A minibinder against the sensor kinase LuxN

The binder covers a surface of helices and loops on autoinducer 1 sensor kinase/phosphatase LuxN from Flavobacteriaceae, where exposed aliphatic side chains and prolines lie among polar and charged groups. All structures and binding outcomes here are computed rather than measured.

Target sequence, possibly a single domain: MQLKPVFLVIEDNLIDQLVITQLLTKGMQIEQIVIANNGKEGIEWLTTQKKNQSLIILLDIQMPIMNGFEFLDAFHKLNKEIKKETQIYVLSSTLDPEELEHINKNDDVSGFLNKPFPIEEFKRKFS

Starting binder, 65 residues: MTPAEWLRLHIRIKEQALRDMKGLLEDFRDTWYASGDPRDQSLYRQGMRRHAEYNRGLERRYAQQ

The two are predicted to dock like this:
């Protein structure tokens, strides 16, 4: 039996956090969801926890304290062991093809999702 | 896939995501009425404003086509 992954949701907007967590819980029966209100909190969690499960990061690209691009730079520099079995899905409220091309060039990024959180699209990508 | 085809696909995905968000907010409304807690009403109203923001962003994208 495969364990379901831990989800780290890096998102500053309270409503977006609530929508994401409810859709993951109800739509995918996810049991372990961690909320980070900014990129700094996300990095701190990553560097202080021990994980034995796969990790999915849902990363809002536009945040005020450590934006998603700054998070990706910091994540890239983390120890390989921390990054192992981690997938990052970038969340954005825009449909700008140039921004998305830049995001898609990042080797740590597994996919892109447009907000509000598209549970059905995510489920197809995740399976 | 052409850039235009990509954009049309993602518009349809966003439309579905907006419907899913609205359904969730309507479920919250029903729970919030039962609780009587003013903070729950405030969350519902904040949610509906956020939904409207996303919908206006989508409408602006249609107008640019």
């Amino acid at each position: 039996m495969q364990l379901k992954p831990v989800f780290l949701v890096i998102e500053d907007n309270l409503i977006d956090q609530l929508v994401i967590t409810q859709l993951l819980t109800k739509g995918m029966q996810i049991e372990q969801i961690v909320i980070a209100n900014n990129g700094k909190e996300g990095i701190e969690w990553l560097t202080t926890q021990k994980k034995n499960q796969s990790l999915i990061i849902l990363l809002d690209i536009q945040m005020p304290i450590m934006n998603g691009f700054e998070f990706l730079d910091a994540f890239h520099k983390l120890n390989k062991e921390i990054k192992k079995e981690t997938q990052i899905y970038v969340l954005s409220s825009t449909l700008d093809p140039e921004e998305l091309e830049h995001i898609n060039k990042n080797d740590d990024v597994s996919g892109f999702l447009n907000k509000p959180f598209p549970i059905e699209e995510f489920k197809r990508k995740f399976s | 896939m052409t850039p235009a085809e990509w954009l049309r696909l993602h518009i349809r995905i966003k439309e579905q995501a907006l419907r899913d968000m609205k359904g969730l907010l309507e479920d919250f409304r029903d729970t919030w009425y039962a609780s009587g807690d003013p903070r729950d009403q405030s969350l519902y109203r904040q949610g509906m404003r956020r939904h409207a923001e996303y919908n206006r962003g989508l409408e602006r994208r249609y107008a640019q086509q």

The binder's first helix runs from target Leu95 across Pro116 to Val19 and Gln22. Its second helix meets target Ile15, Asp16 and Lys115.

The first design has valine in place of Leu24 and glutamate in place of Arg45, and its predicted binding outperforms the start. On the first helix, Val24 keeps leucine's contacts with target Val19 and Gln22 and adds Leu23. Position 45, on the second helix, makes no lasting contact either way. A better fit at 24 is plausible, although the swaps are not tested separately. Both carry forward in the current lead.

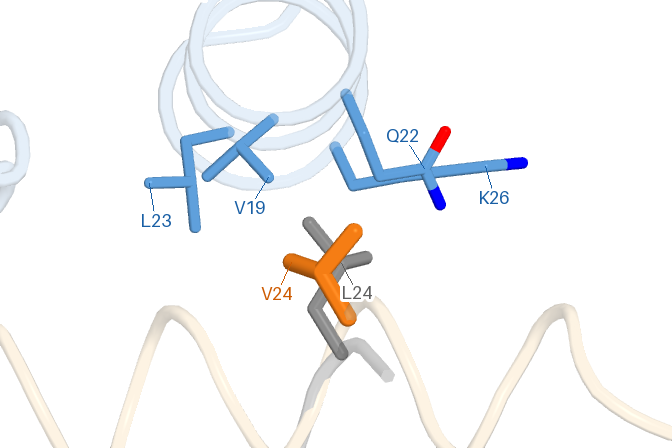
Valine in place of Leu24 near target Val19, Gln22 and Leu23, with the old side chain gray, the new one orange and target residues blue. In every panel, a dashed line is a polar contact in that particular model; the text counts only contacts that most of the models share.

When isoleucine in place of Ala17 and lysine in place of Arg50 enter the current lead, predicted binding declines. Ile17 still rests on target Pro116 and Pro118, and Lys50 keeps the salt bridge to target Asp16, but binder Lys14 loses its hydrogen bonds. Extra bulk at 17 may displace the first helix, though either swap could be responsible.

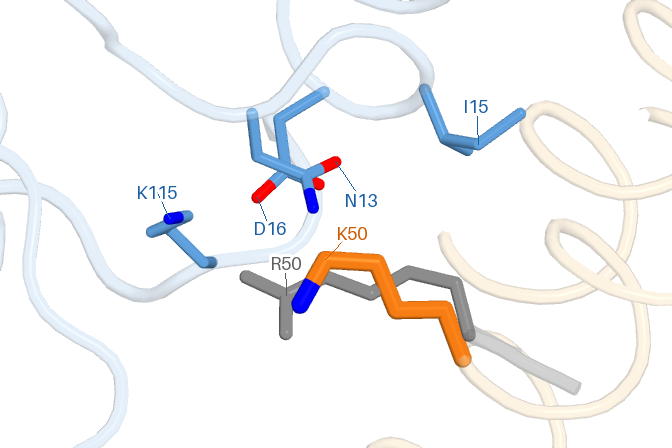
Lysine in place of Arg50, near target Asn13, Ile15, Asp16 and Lys115.

Phenylalanine in place of His10, with methionine in place of Leu58, appears inconsequential for predicted binding. Phe10 settles against target Leu95, which histidine only grazes, while position 58 stays unengaged. The closer packing brings no evident advantage, and neither swap is kept.

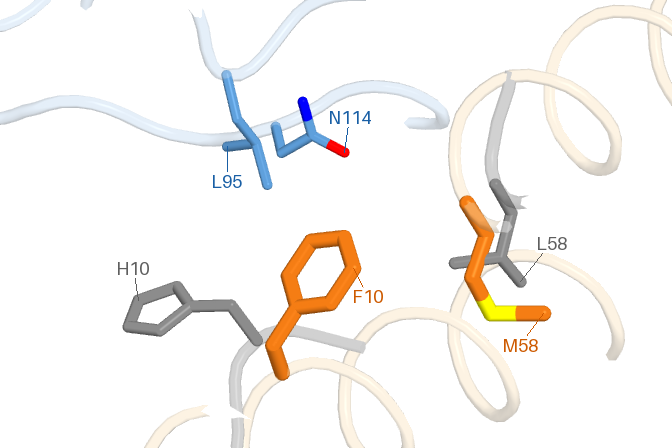
Phenylalanine in place of His10 and methionine in place of Leu58, near target Leu95 and Asn114.

With phenylalanine in place of Met21, modelled binding parallels the current lead. The ring keeps methionine's contacts with target Val19 and Pro116 and also reaches Ile15. Either hydrophobic side chain seems adequate in the middle of the first helix, and methionine stays.

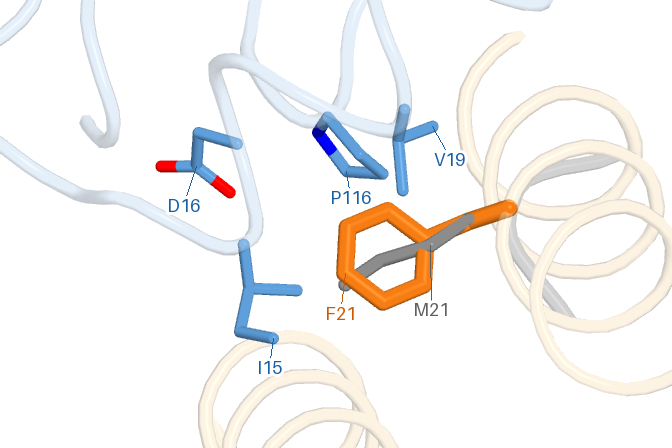
Phenylalanine in place of Met21, near target Ile15, Val19 and Pro116.

When aspartate in place of Ala17 and isoleucine in place of Arg50 are introduced, predicted binding declines sharply. No reliable bound arrangement emerges, so any explanation rests on the old contacts. Aspartate would press a charge against target Pro116 and Pro118, and isoleucine cannot replace arginine's salt bridge to target Asp16.

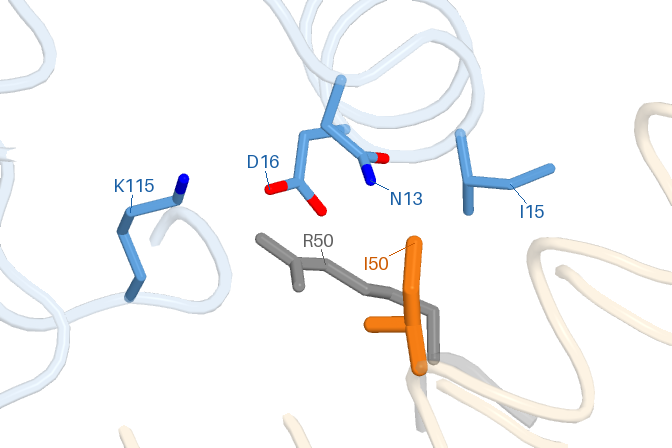
Isoleucine in place of Arg50, laid onto the earlier design's pose near target Ile15 and Asp16.

Asparagine in place of Lys14 appears neutral for predicted binding. Lysine hydrogen-bonds to target Asn114 and the Lys115 backbone and lies against Pro116, whereas the shorter asparagine only brushes Asn114. Those bonds may be worth little more than the bonds to water they replace. Lys14 stays.

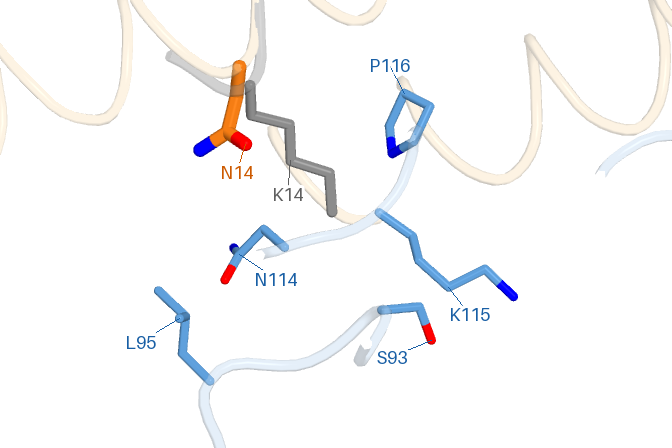
Asparagine in place of Lys14, near target Asn114, Lys115 and Pro116.

The design with lysine in place of Arg61 matches the current lead in computed binding. At this site late in the second helix, lysine keeps the packing against target Leu95 but loses the hydrogen bond to its backbone, suggesting that the bond contributes little. The swap is set aside.

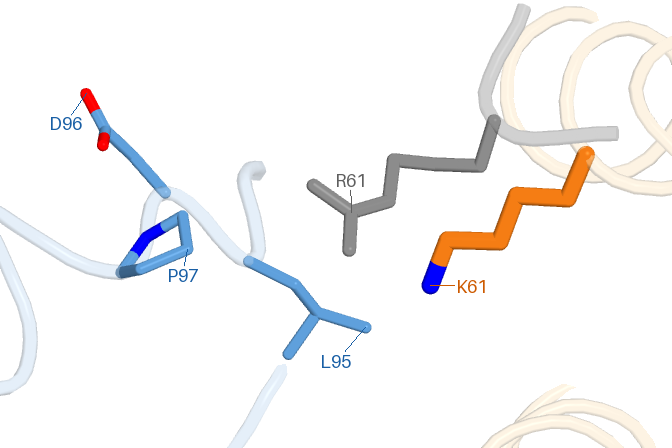
Lysine in place of Arg61, near target Leu95, Asp96 and Pro97.

When valine is introduced in place of Leu58, predicted binding holds steady. Neither side chain consistently reaches the target from this second-helix position, which fits the outcome. Leucine stays.

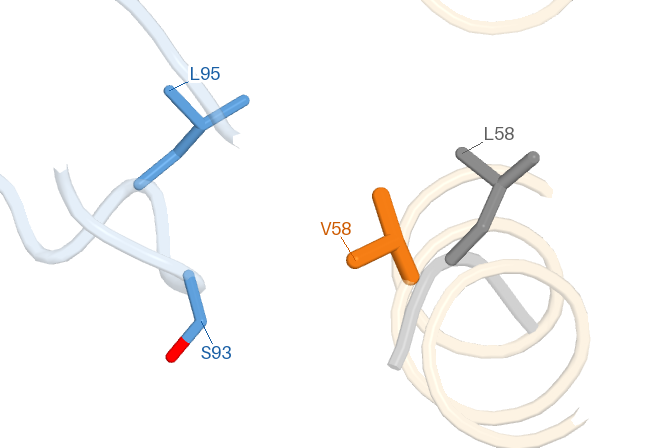
Valine in place of Leu58, near target Ser93 and Leu95.

Glycine in place of Ala17, with leucine in place of Phe28, appears inconsequential for modelled binding. Alanine's packing on the target prolines gives way to glancing contact with Pro116 and Phe117, and position 28 leaves target Gln22. New contacts may compensate, including binder Asp20 against target Leu23 and a hydrogen bond from binder Asp27 to target Gln22. The current lead is unchanged.

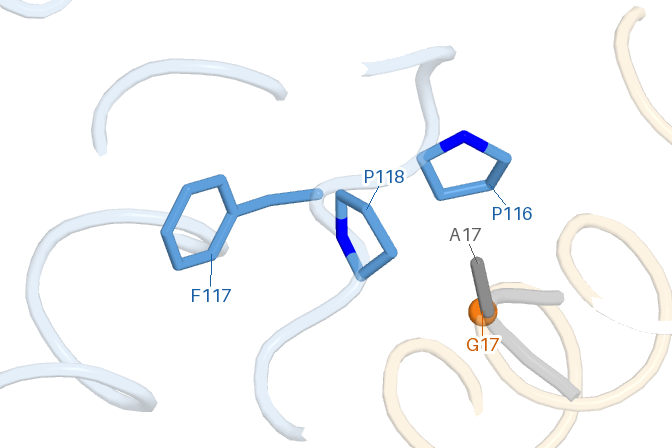
Glycine in place of Ala17, near target Pro116, Phe117 and Pro118.

With phenylalanine in place of Trp6, predicted binding parallels the current lead. The smaller ring loses tryptophan's contact with target Leu100, so this packing near the start of the first helix seems dispensable. The swap is not carried forward.

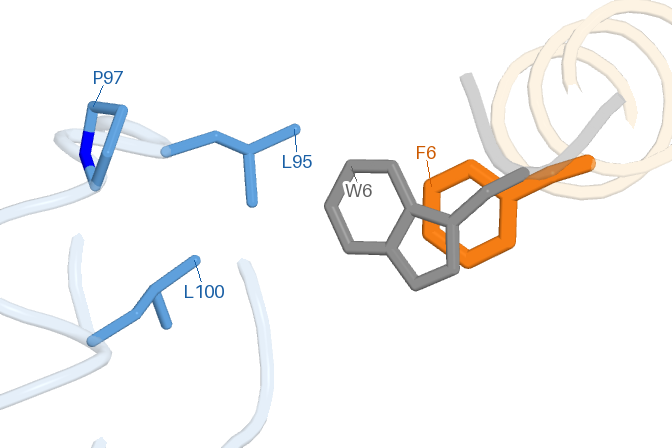
Phenylalanine in place of Trp6, near target Leu95, Pro97 and Leu100.

When arginine is introduced in place of Tyr54, predicted binding declines. From the second helix, tyrosine hydrogen-bonds to target Asp16 and Lys115 and packs against both and Pro116. Arginine forms a salt bridge with target Asp16 but brings positive charge close to Lys115. Repulsion and the loss of the ring probably outweigh the new pairing.

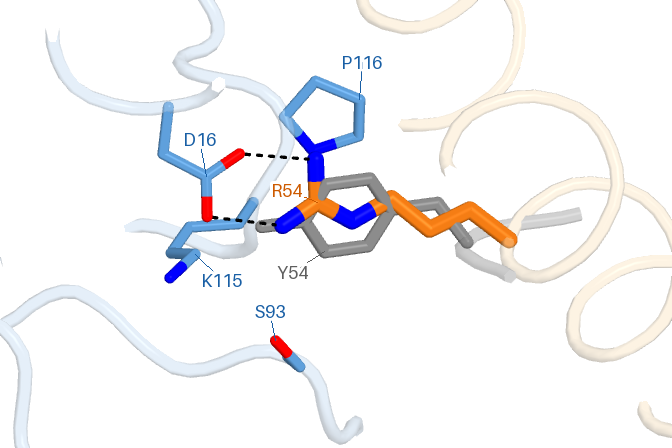
Arginine in place of Tyr54, near target Asp16, Lys115 and Pro116.

Phenylalanine in place of Ala17, with proline in place of Leu43, appears severely detrimental to predicted binding. The binder can no longer be placed with confidence. A large ring may not fit where alanine meets target Pro116 and Pro118, and proline may distort the second helix where leucine touches target Leu18. Either could account for the loss.

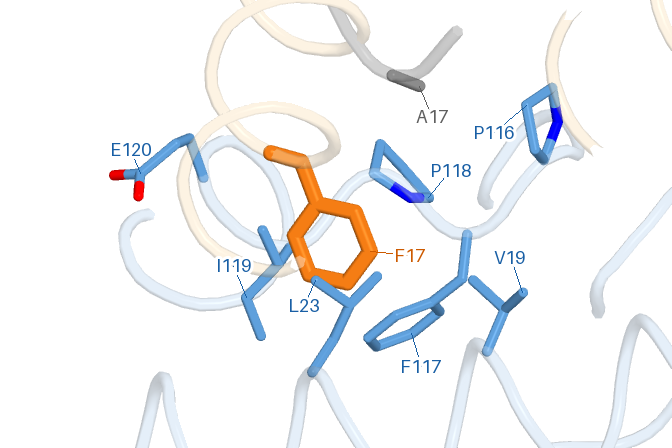
Phenylalanine in place of Ala17, laid onto the earlier design's pose near target Pro116, Phe117 and Pro118.

The design with glutamate in place of Val24 and tyrosine in place of Phe28 greatly underperforms the current lead in predicted binding. Its docking is too uncertain to assign contacts. Glutamate would put a charge where valine meets the nonpolar target Val19 and Leu23, which is probably costly, but an effect of tyrosine's hydroxyl near target Gln22 cannot be excluded.

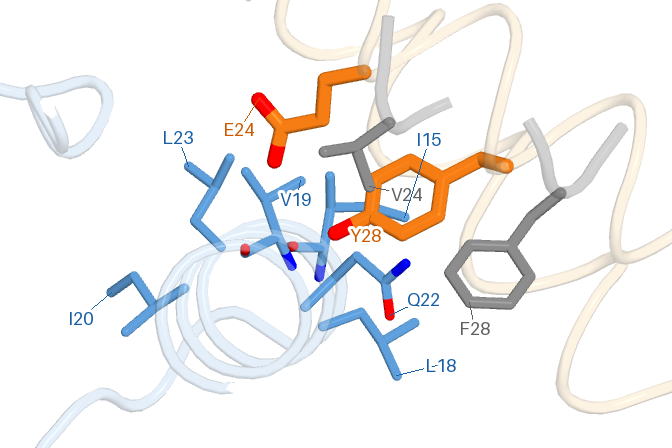
Glutamate in place of Val24 and tyrosine in place of Phe28, laid onto the earlier design's pose near target Val19, Gln22 and Leu23.

When serine in place of Ile13 and aspartate in place of Gln46 are introduced, predicted binding improves. Isoleucine merely leans on target Glu121, whereas serine hydrogen-bonds to it, a more natural match for a carboxylate. On the second helix, Asp46 touches target Ile15 as glutamine does, and elsewhere binder His10 gains contact with target Asn114. The credit cannot be divided, and both swaps join the current lead.

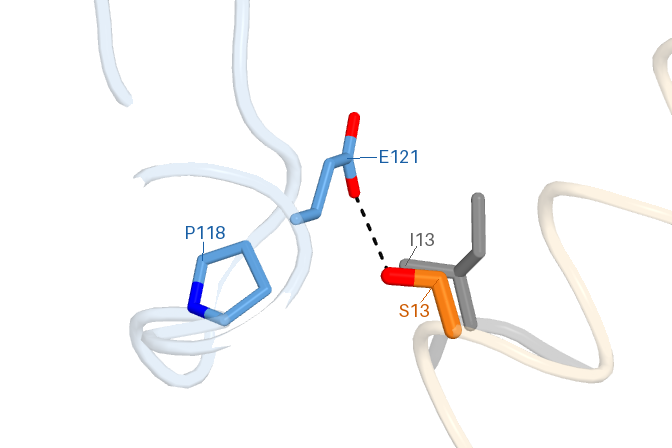
Serine in place of Ile13, near target Pro118 and Glu121.

Leucine in place of Arg61 appears beneficial to predicted binding. Both pack against target Leu95, but a compact nonpolar side chain probably suits that partner better than charged arginine or lysine. Farther away, binder Asp27 gains a hydrogen bond to target Gln22, and binder Phe28 shifts from that residue to target Leu18. This design becomes the current lead.

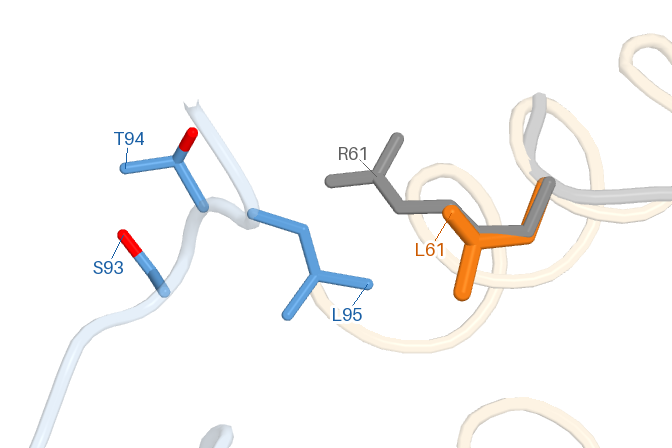
Leucine in place of Arg61, near target Ser93, Thr94 and Leu95.

With tyrosine in place of Arg50 and phenylalanine in place of Leu61, modelled binding underperforms the current lead. Tyr50 keeps the packing on target Asn13 and Ile15 and hydrogen-bonds to Asn13, but gives up the salt bridge to Asp16. Phe61 loses touch with target Leu95. Either loss could explain the decline, and both swaps are dropped.

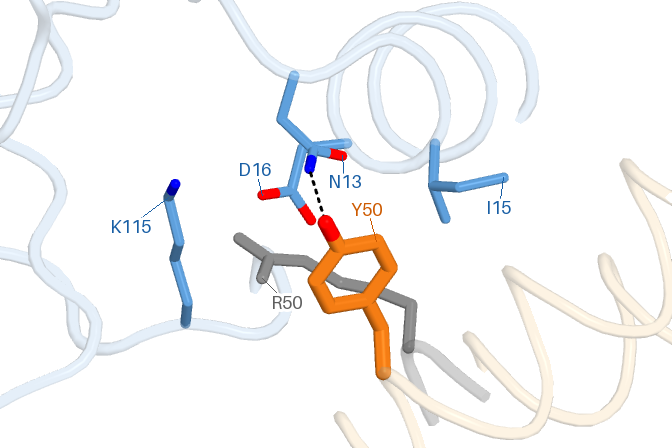
Tyrosine in place of Arg50, near target Asn13, Ile15 and Asp16.

The best design overall carries Ser13, Val24, Glu45, Asp46 and Leu61. Its interface is modelled with confidence, and it is predicted to bind far better than the start.

Final binder: MTPAEWLRLHIRSKEQALRDMKGVLEDFRDTWYASGDPRDQSLYEDGMRRHAEYNRGLERLYAQQ

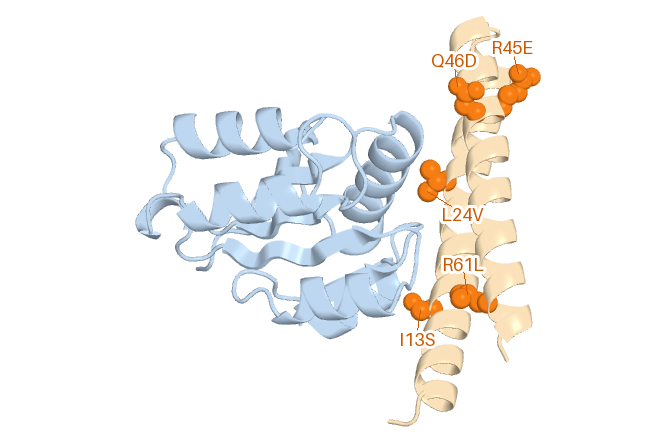
The whole final complex, with the target pale blue, the binder pale orange and side chains that differ from the start as orange spheres.

Along the binder's first helix, the predictions favor a nonpolar center: a small residue at 17 against target Pro116 and Pro118, methionine or phenylalanine at 21 over target Val19, and valine at 24 reaching target Leu23. On the second helix they favor Arg50 and Tyr54 around target Asp16, and leucine at 61 against target Leu95. Binder Ser13, which hydrogen-bonds to target Glu121, is favored together with Asp46. Binder positions 6, 10, 14 and 58 tolerate the swaps tried.

The predictions argue against arginine at binder position 54, beside target Lys115. On the less certain evidence of paired swaps, they also disfavor bulk or charge at 17, charge at 24, proline at 43, replacing Arg50, and an aromatic ring at 61.